# Nanobody mutations at the interface with a bacterial PilT-like protein

The target was a bacterial PilT-like protein: MISVDTNVIIRLLTGDEQEQFQRAKSLFANENILIATTVILECEWVLRYAYHFSPDEIVNGFQALFGLSNVKLQEASGIYTAIHWHKQGMDFADAIHLATSQGSESFATFDKKFIKSALEITDLLVNEP

The starting nanobody, numbered sequentially rather than by an antibody scheme, was: QVQLVESGGALVQPGGSLRLSCAASGFSVGNAVIRWYRQAPGKEREWVAGMWYFFETQSYEDSVKGRFTISRDDARNTVYLQMNSLKPEDTAVYYCNVYKKKWYWGQGTQVTVSS

Predicted starting complex, target first:
Amino acid sequence: MISVDTNVIIRLLTGDEQEQFQRAKSLFANENILIATTVILECEWVLRYAYHFSPDEIVNGFQALFGLSNVKLQEASGIYTAIHWHKQGMDFADAIHLATSQGSESFATFDKKFIKSALEITDLLVNEP
Amino acid sequence: QVQLVESGGALVQPGGSLRLSCAASGFSVGNAVIRWYRQAPGKEREWVAGMWYFFETQSYEDSVKGRFTISRDDARNTVYLQMNSLKPEDTAVYYCNVYKKKWYWGQGTQVTVSS
């Protein structure tokens, strides 16, 4: 099983550097792949801000990638929950943070938009401290 | 040299259909993420549709879902945008766009939806 960093995934998804794309494609064709939660978070940021992909494009790309039989996620249930909340309007990073913190009594933030989204979308407590 | 040339823009009545073409040269459309953007007068350019390189997964902006379809013809090295049930708010210059080490844009094709 091989872990991959953000750049390997970005090359696979975008094909923006052909030599590295071919090497990433070969890696995903021949190996079992583990993707860390922090890598997924960084991928979304890079695709949105450096490549100007929309949220819908990014979710579609992630769902295609995560659907490969040889790809495993470090925190699969948390990531799928976060994607579900994100599709209902929660910011992706907020969704990841909340989904991976579900063992806690509550989540504290100063972000009023995050508090509102969590109230509308989840049954989890998200409050200003 | 990477080049993108859009064509197929026209004046159509509401409810009409158009198919836009983006002819590529200098690279293979089968090796790139190709996207359609549009820009209405006085507005910023907005994403319309895209196709992921590796998975050929299609994606659409919410206002065009079910009406627009992106497709690719590798033999002709061309990407298409089929636009059905056109509305006046679809009036814009439509651009195709690719990333190959940097961003490349076509010159655009005008779509006007008006009675």
């Amino acid at each position: 099983m091989i872990s991959v960093d953000t750049n390997v995934i970005i090359r696979l998804l975008t094909g923006d550097e052909q030599e590295q794309f071919q090497r990433a494609k070969s890696l995903f064709a021949n190996e079992n792949i583990l993707i860390a939660t922090t890598v997924i978070l960084e991928c979304e940021w890079v695709l949105r801000y450096a490549y100007h992909f929309s949220p819908d494009e990014i979710v579609n790309g992630f769902q295609a990638l995560f659907g490969l039989s040889n790809v495993k996620l470090q925190e699969a249930s948390g990531i799928y929950t976060a994607i579900h909340w994100h599709k209902q309007g929660m910011d992706f990073a907020d969704a990841i943070h909340l989904a991976t913190s579900q063992g806690s009594e509550s989540f504290a933030t100063f972000d009023k938009k995050f508090i509102k989204s969590a109230l509308e979308i989840t049954d989890l407590l998200v409050n200003e401290p | 040299q990477v080049q993108l040339v859009e064509s197929g823009g026209a004046l159509v009545q509401p409810g009409g259909s158009l198919r836009l073409s983006c002819a590529a040269s200098g690279f293979s459309v089968g090796n790139a993420v190709i996207r359609w953007y549009r820009q209405a007068p006085g507005k910023e350019r907005e994403w319309v549709a895209g196709m992921w390189y590796f998975f050929e997964t299609q994606s659409y902006e919410d206002s065009v879902k079910g009406r627009f379809t992106i497709s690719r013809d590798d033999a002709r090295n061309t990407v298409y945008l089929q636009m059905n049930s056109l509305k006046p708010e679809d009036t814009a210059v439509y651009y195709c766009n690719v990333y190959k080490k940097k961003w490349y844009w076509g010159q655009g094709t005008q779509v006007t939806v008006s009675s």

All structures and effects on binding were computed by a structure prediction model, and are presumably reasonable estimates rather than measurements.

1. The first step mutated Thr57 to Glu and Ser59 to Lys in the binder's CDR2. Thr57 had grazed target Asn60 and Ala64, while Ser59 rested against Asn60. With this pair, predicted binding suffered, and the starting design remained the parent. No reliable pose emerged, and neither new charge could be blamed individually.

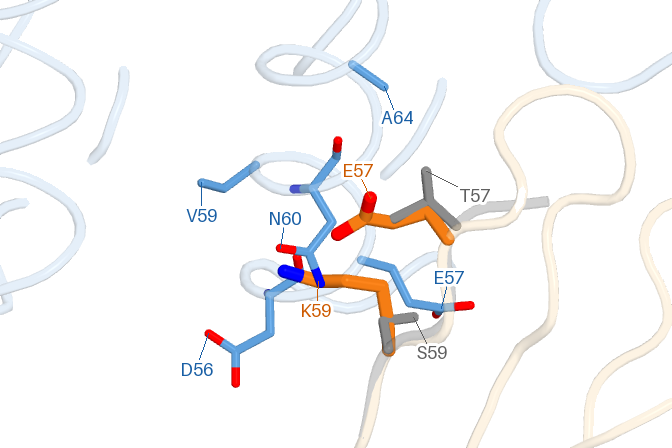
Thr57 to Glu and Ser59 to Lys are overlaid on the parent's pose near target Asn60 and Ala64, with old side chains gray, new ones orange and target residues blue. Only one of the repeated predictions is pictured each time, with dashes for its possible hydrogen bonds; the discussion ignores those that don't recur across predictions.

2. Phe54 to Leu changed a CDR2 residue that lay against target Leu12, Phe21 and Lys25. When it was introduced, the modelled complex was about as tight as before, and the parent was retained. Leucine reached the same residues, suggesting that an aliphatic side chain could stand in for the ring.

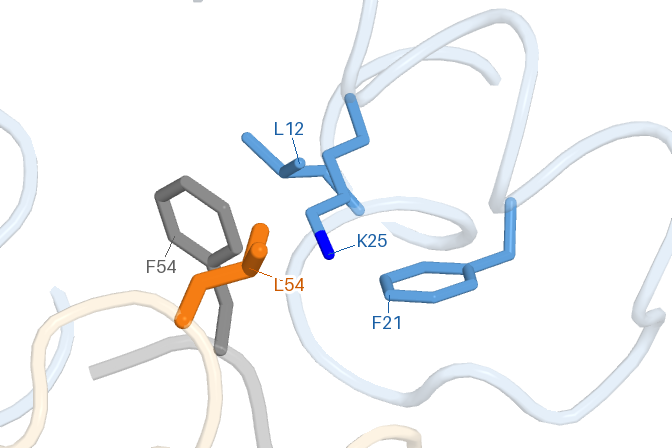
Phe54 to Leu is shown with target Leu12, Phe21 and Lys25.

3. Trp52 to Tyr replaced a CDR2 side chain that contacted target Leu13, Leu47, Phe53, Glu57 and Gly61 and hydrogen-bonded to the Glu57 backbone. With tyrosine, the complex was expected to be less stable, so tryptophan stayed. The variant could not be placed confidently; the smaller ring probably could not reproduce the indole's combination of broad packing and hydrogen bonding.

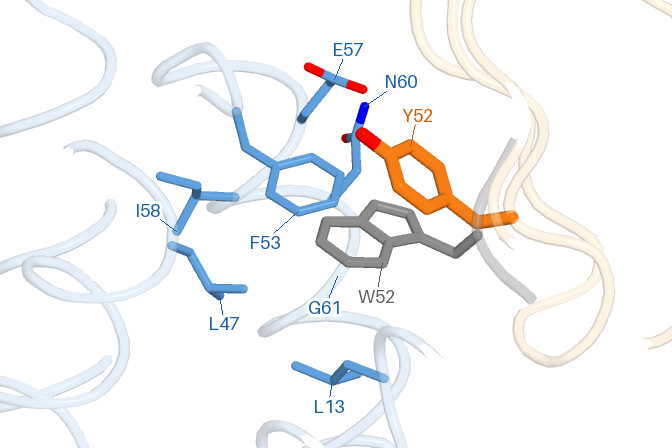
Trp52 to Tyr is overlaid on the parent's pose near target Leu13, Phe53, Glu57 and Gly61.

4. Gly50 to Ser added a hydroxyl-bearing side chain where CDR2 brushed target Glu57. The resulting binder was predicted to be comparable to the parent and was not adopted. Serine made the same marginal contact, apparently fitting without contributing.

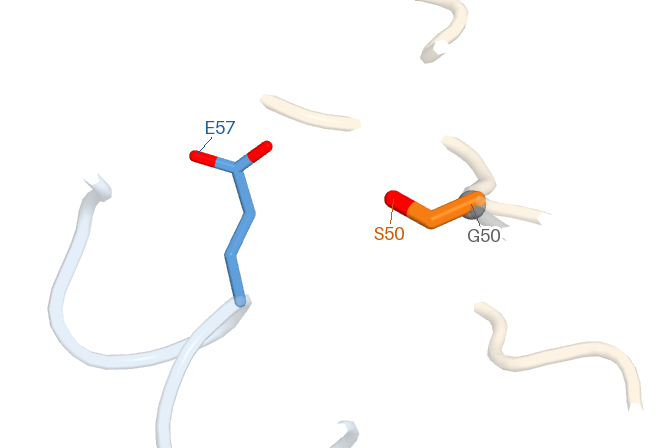
Gly50 to Ser is shown near target Glu57, with the parent overlaid on the variant's pose.

5. Phe54 to Lys returned to the CDR2 position facing target Leu12, Phe21 and Lys25. In this case computed binding declined, and Phe54 was kept. The pose was uncertain, but since leucine had been tolerated, the likely problem was a positive charge placed against nonpolar groups and the target's own lysine.

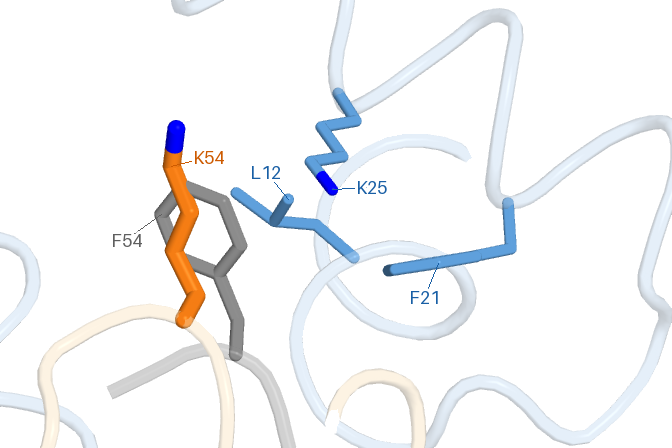
Phe54 to Lys is shown with target Leu12, Phe21 and Lys25.

6. Arg35 to Glu reversed a CDR1 charge lying against target Phe53 and Glu57. Once it was introduced, the predicted complex was weaker, and the parent stood. No dependable pose was found, although repulsion from target Glu57 offered a plausible explanation.

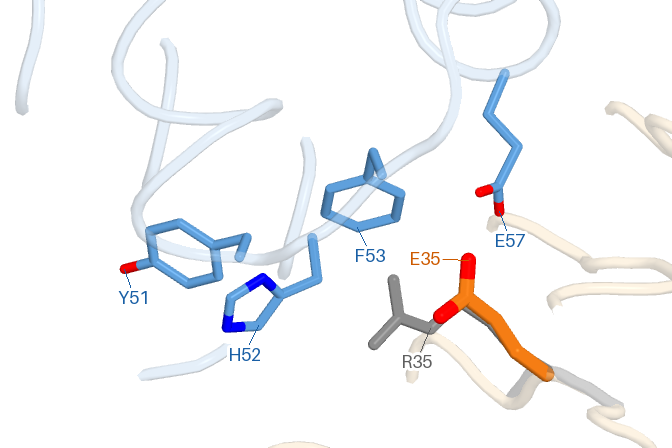
Arg35 to Glu is overlaid on the parent's pose near target Phe53 and Glu57.

7. This step combined Asn31 to Asp in CDR1 with Tyr99 to Lys in CDR3. Asn31 had skimmed target Gly15 and Gln18, and Tyr99 had leaned on target Tyr51. With both mutations, the complex was expected to be more stable, and this design became the parent. Asp31 now met target Phe21, while Lys99 kept the Tyr51 contact and formed a salt bridge with target Asp16. Binder Tyr53 also gained a hydrogen bond to the backbone of target Leu12. The salt bridge may have helped, but neither mutation was tested alone.

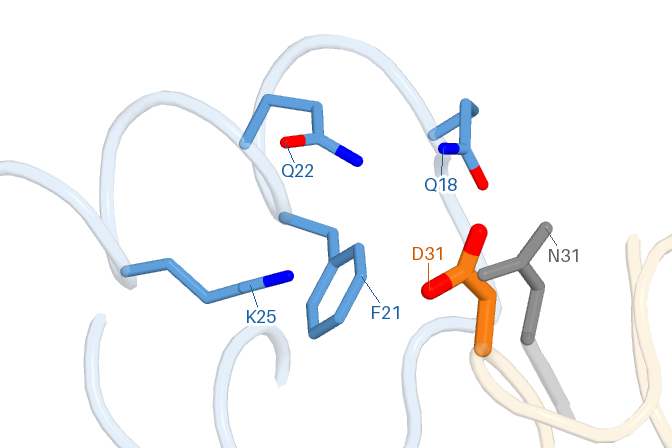
Asn31 to Asp is shown with target Gln18, Phe21, Gln22 and Lys25.

8. Trp52 to Thr and Ser59 to Arg were made together in CDR2. Trp52 had covered target Leu13, Phe53, Glu57 and Gly61 and bonded to the Glu57 backbone; Ser59 had touched Glu57 and hydrogen-bonded to target Asn60. This binder was predicted to be far weaker than the parent and was discarded. It had no convincing pose. Loss of the indole was a likely cause, given step 3, but the arginine could also have contributed.

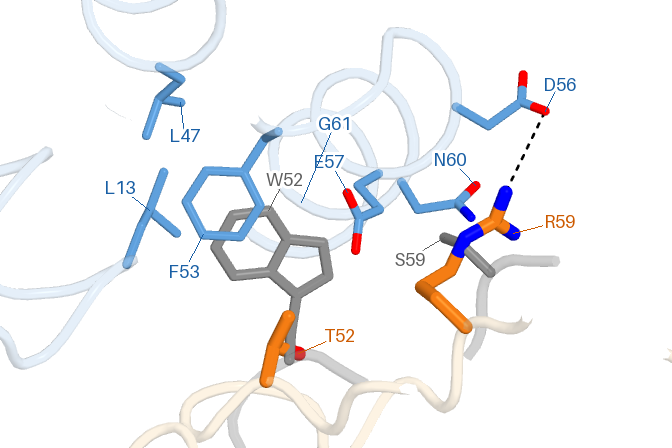
Trp52 to Thr and Ser59 to Arg are shown with target Leu13, Phe53, Glu57 and Asn60.

9. Arg35 to Lys in CDR1 accompanied Trp103 to Ile in CDR3. Arg35 had contacted target Phe53, formed a salt bridge with Glu57 and hydrogen-bonded to the backbones of Tyr51 and His52, the target residues against which Trp103 lay. For this pair, predicted binding suffered greatly, and both were dropped. The pose was unresolved. Lysine kept the charge but presumably could not match arginine's spread of hydrogen bonds, while isoleucine offered less packing surface; the two effects were not separated.

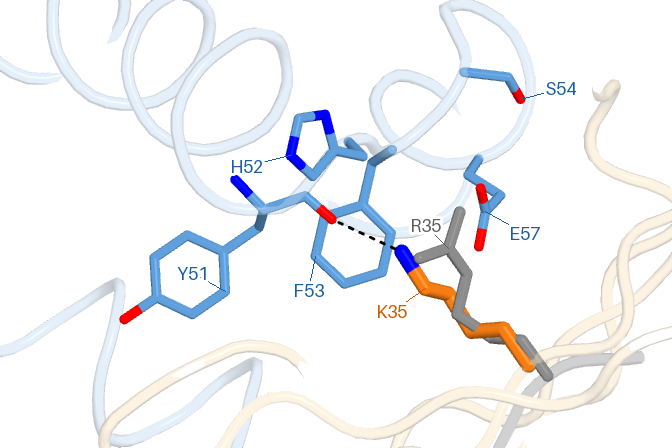
Arg35 to Lys is shown with target Tyr51, His52, Phe53 and Glu57.

10. Tyr53 to Pro altered a CDR2 residue that touched target Leu13 and Phe21 and hydrogen-bonded to the Leu12 backbone. When proline was introduced, the modelled complex was much tighter, and the mutation was carried forward. Proline lost that bond but kept both packing partners. Binder Asp31 gained packing and a hydrogen bond with target Gln18, and binder Val33 formed a backbone-to-backbone hydrogen bond with target Thr14. The compact, rigid ring may have let neighboring CDR1 settle closer.

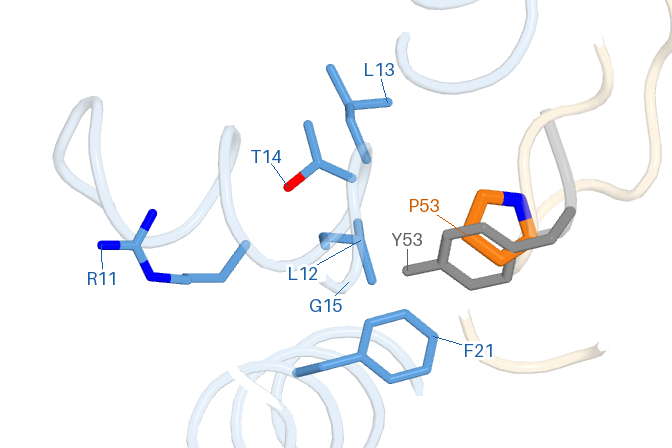
Tyr53 to Pro is shown with target Leu12, Leu13, Thr14 and Phe21.

11. Ser28 to Ile changed a CDR1 position with no persistent target contact. With isoleucine, the complex was expected to be about as stable as before, and the parent was kept. Ile28 likewise found no lasting partner, which probably explained the indifference, although a hydrogen bond from binder Thr57 to target Asn60 disappeared.

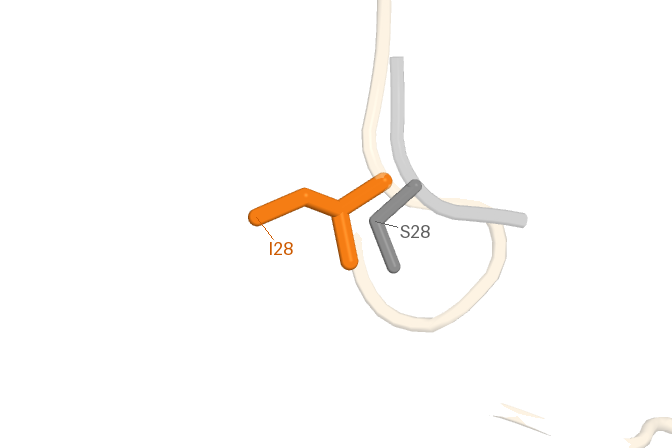
Ser28 to Ile is shown with no target residue near enough to draw.

12. Trp103 to Met replaced the CDR3 ring resting on target Tyr51 and His52. The methionine variant was a weaker predicted binder than the parent and was set aside. Met103 did not consistently engage the target, and the salt bridge from binder Lys99 to target Asp16 was lost. The indole may therefore have both supplied packing and steadied the loop.

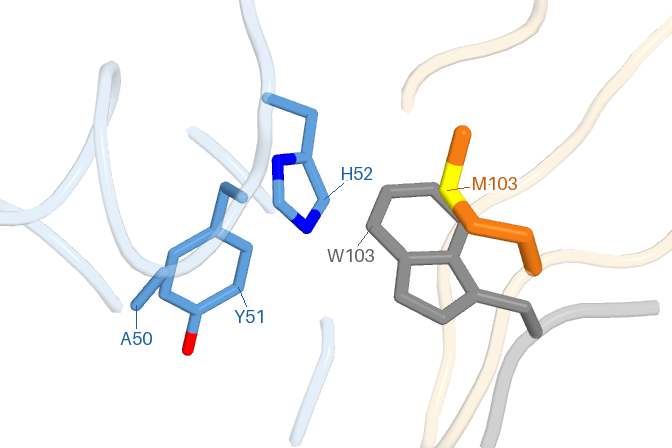
Trp103 to Met is shown with target Ala50, Tyr51 and His52.

13. Lys100 to Tyr exchanged a CDR3 residue that hydrogen-bonded to the backbone of target Gly15. Here computed binding worsened, and lysine stayed. Tyrosine only grazed target Gly15, Asp16 and Gln18. Binder Phe54 and Phe55 gained contacts with target Phe21 and Leu12, respectively, and binder Lys101 gained a backbone hydrogen bond with target Asp16, but these apparently did not offset the lost bond or charge.

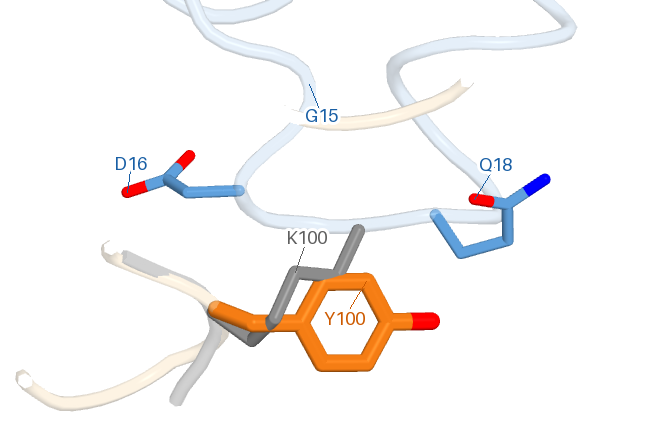
Lys100 to Tyr is shown with target Gly15, Asp16 and Gln18.

14. Phe55 to Leu shrank a CDR2 side chain lying against target Leu13, Ala64, Leu65 and Leu68. When it was introduced, the predicted complex was tighter, giving a new parent. Leucine traded target Leu68 for Gly61 and kept the other contacts. Binder Phe54 gained packing with target Phe21 and Phe28, as did binder Thr57 with target Asn60. The smaller hydrophobic group probably seated the loop better against the target's helices.

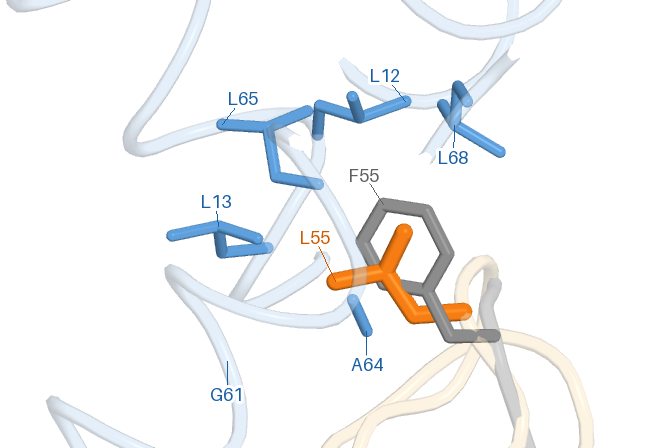
Phe55 to Leu is shown with target Leu13, Gly61, Ala64, Leu65 and Leu68.

15. Val33 to Ala trimmed a CDR1 residue that contacted target Thr14 and Phe53 and shared a backbone hydrogen bond with Thr14. With alanine, the complex was expected to be more stable, and the mutation was kept. Ala33 made the same contacts, so these did not explain the gain.

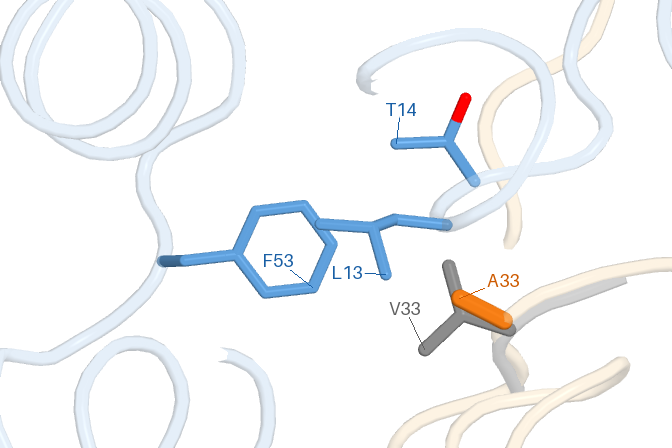
Val33 to Ala is shown with target Leu13, Thr14 and Phe53.

The best design carried Asn31 to Asp, Val33 to Ala, Tyr53 to Pro, Phe55 to Leu and Tyr99 to Lys. It had a confidently modelled interface and was predicted to bind far better than the starting nanobody. Its sequence was: QVQLVESGGALVQPGGSLRLSCAASGFSVGDAAIRWYRQAPGKEREWVAGMWPFLETQSYEDSVKGRFTISRDDARNTVYLQMNSLKPEDTAVYYCNVKKKKWYWGQGTQVTVSS

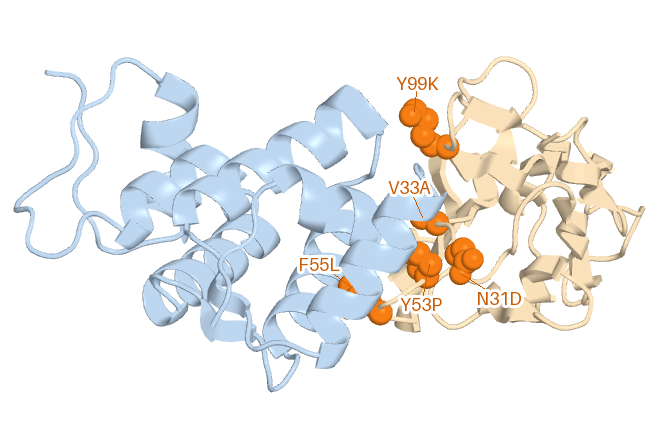
The final complex is shown with the target pale blue, the binder pale orange and side chains differing from the start as orange spheres.

Overall, the predictions favored a hydrophobic CDR2 against the target surface around Leu13, Phe21 and Leu65. In the binder, this meant tryptophan at 52, proline at 53, phenylalanine or leucine at 54 and leucine at 55, with a small alanine at 33 in CDR1. Around that core, they favored binder Arg35 beside target Glu57, binder Trp103 on target Tyr51 and His52, and binder Lys100 at the backbone of target Gly15. Binder Asp31 and Lys99, facing target Gln18 and Asp16 respectively, were supported only as a pair. The predictions argued against smaller replacements for either tryptophan, lysine at 54, glutamate at 35, tyrosine at 100, and glutamate at 57 combined with lysine at 59.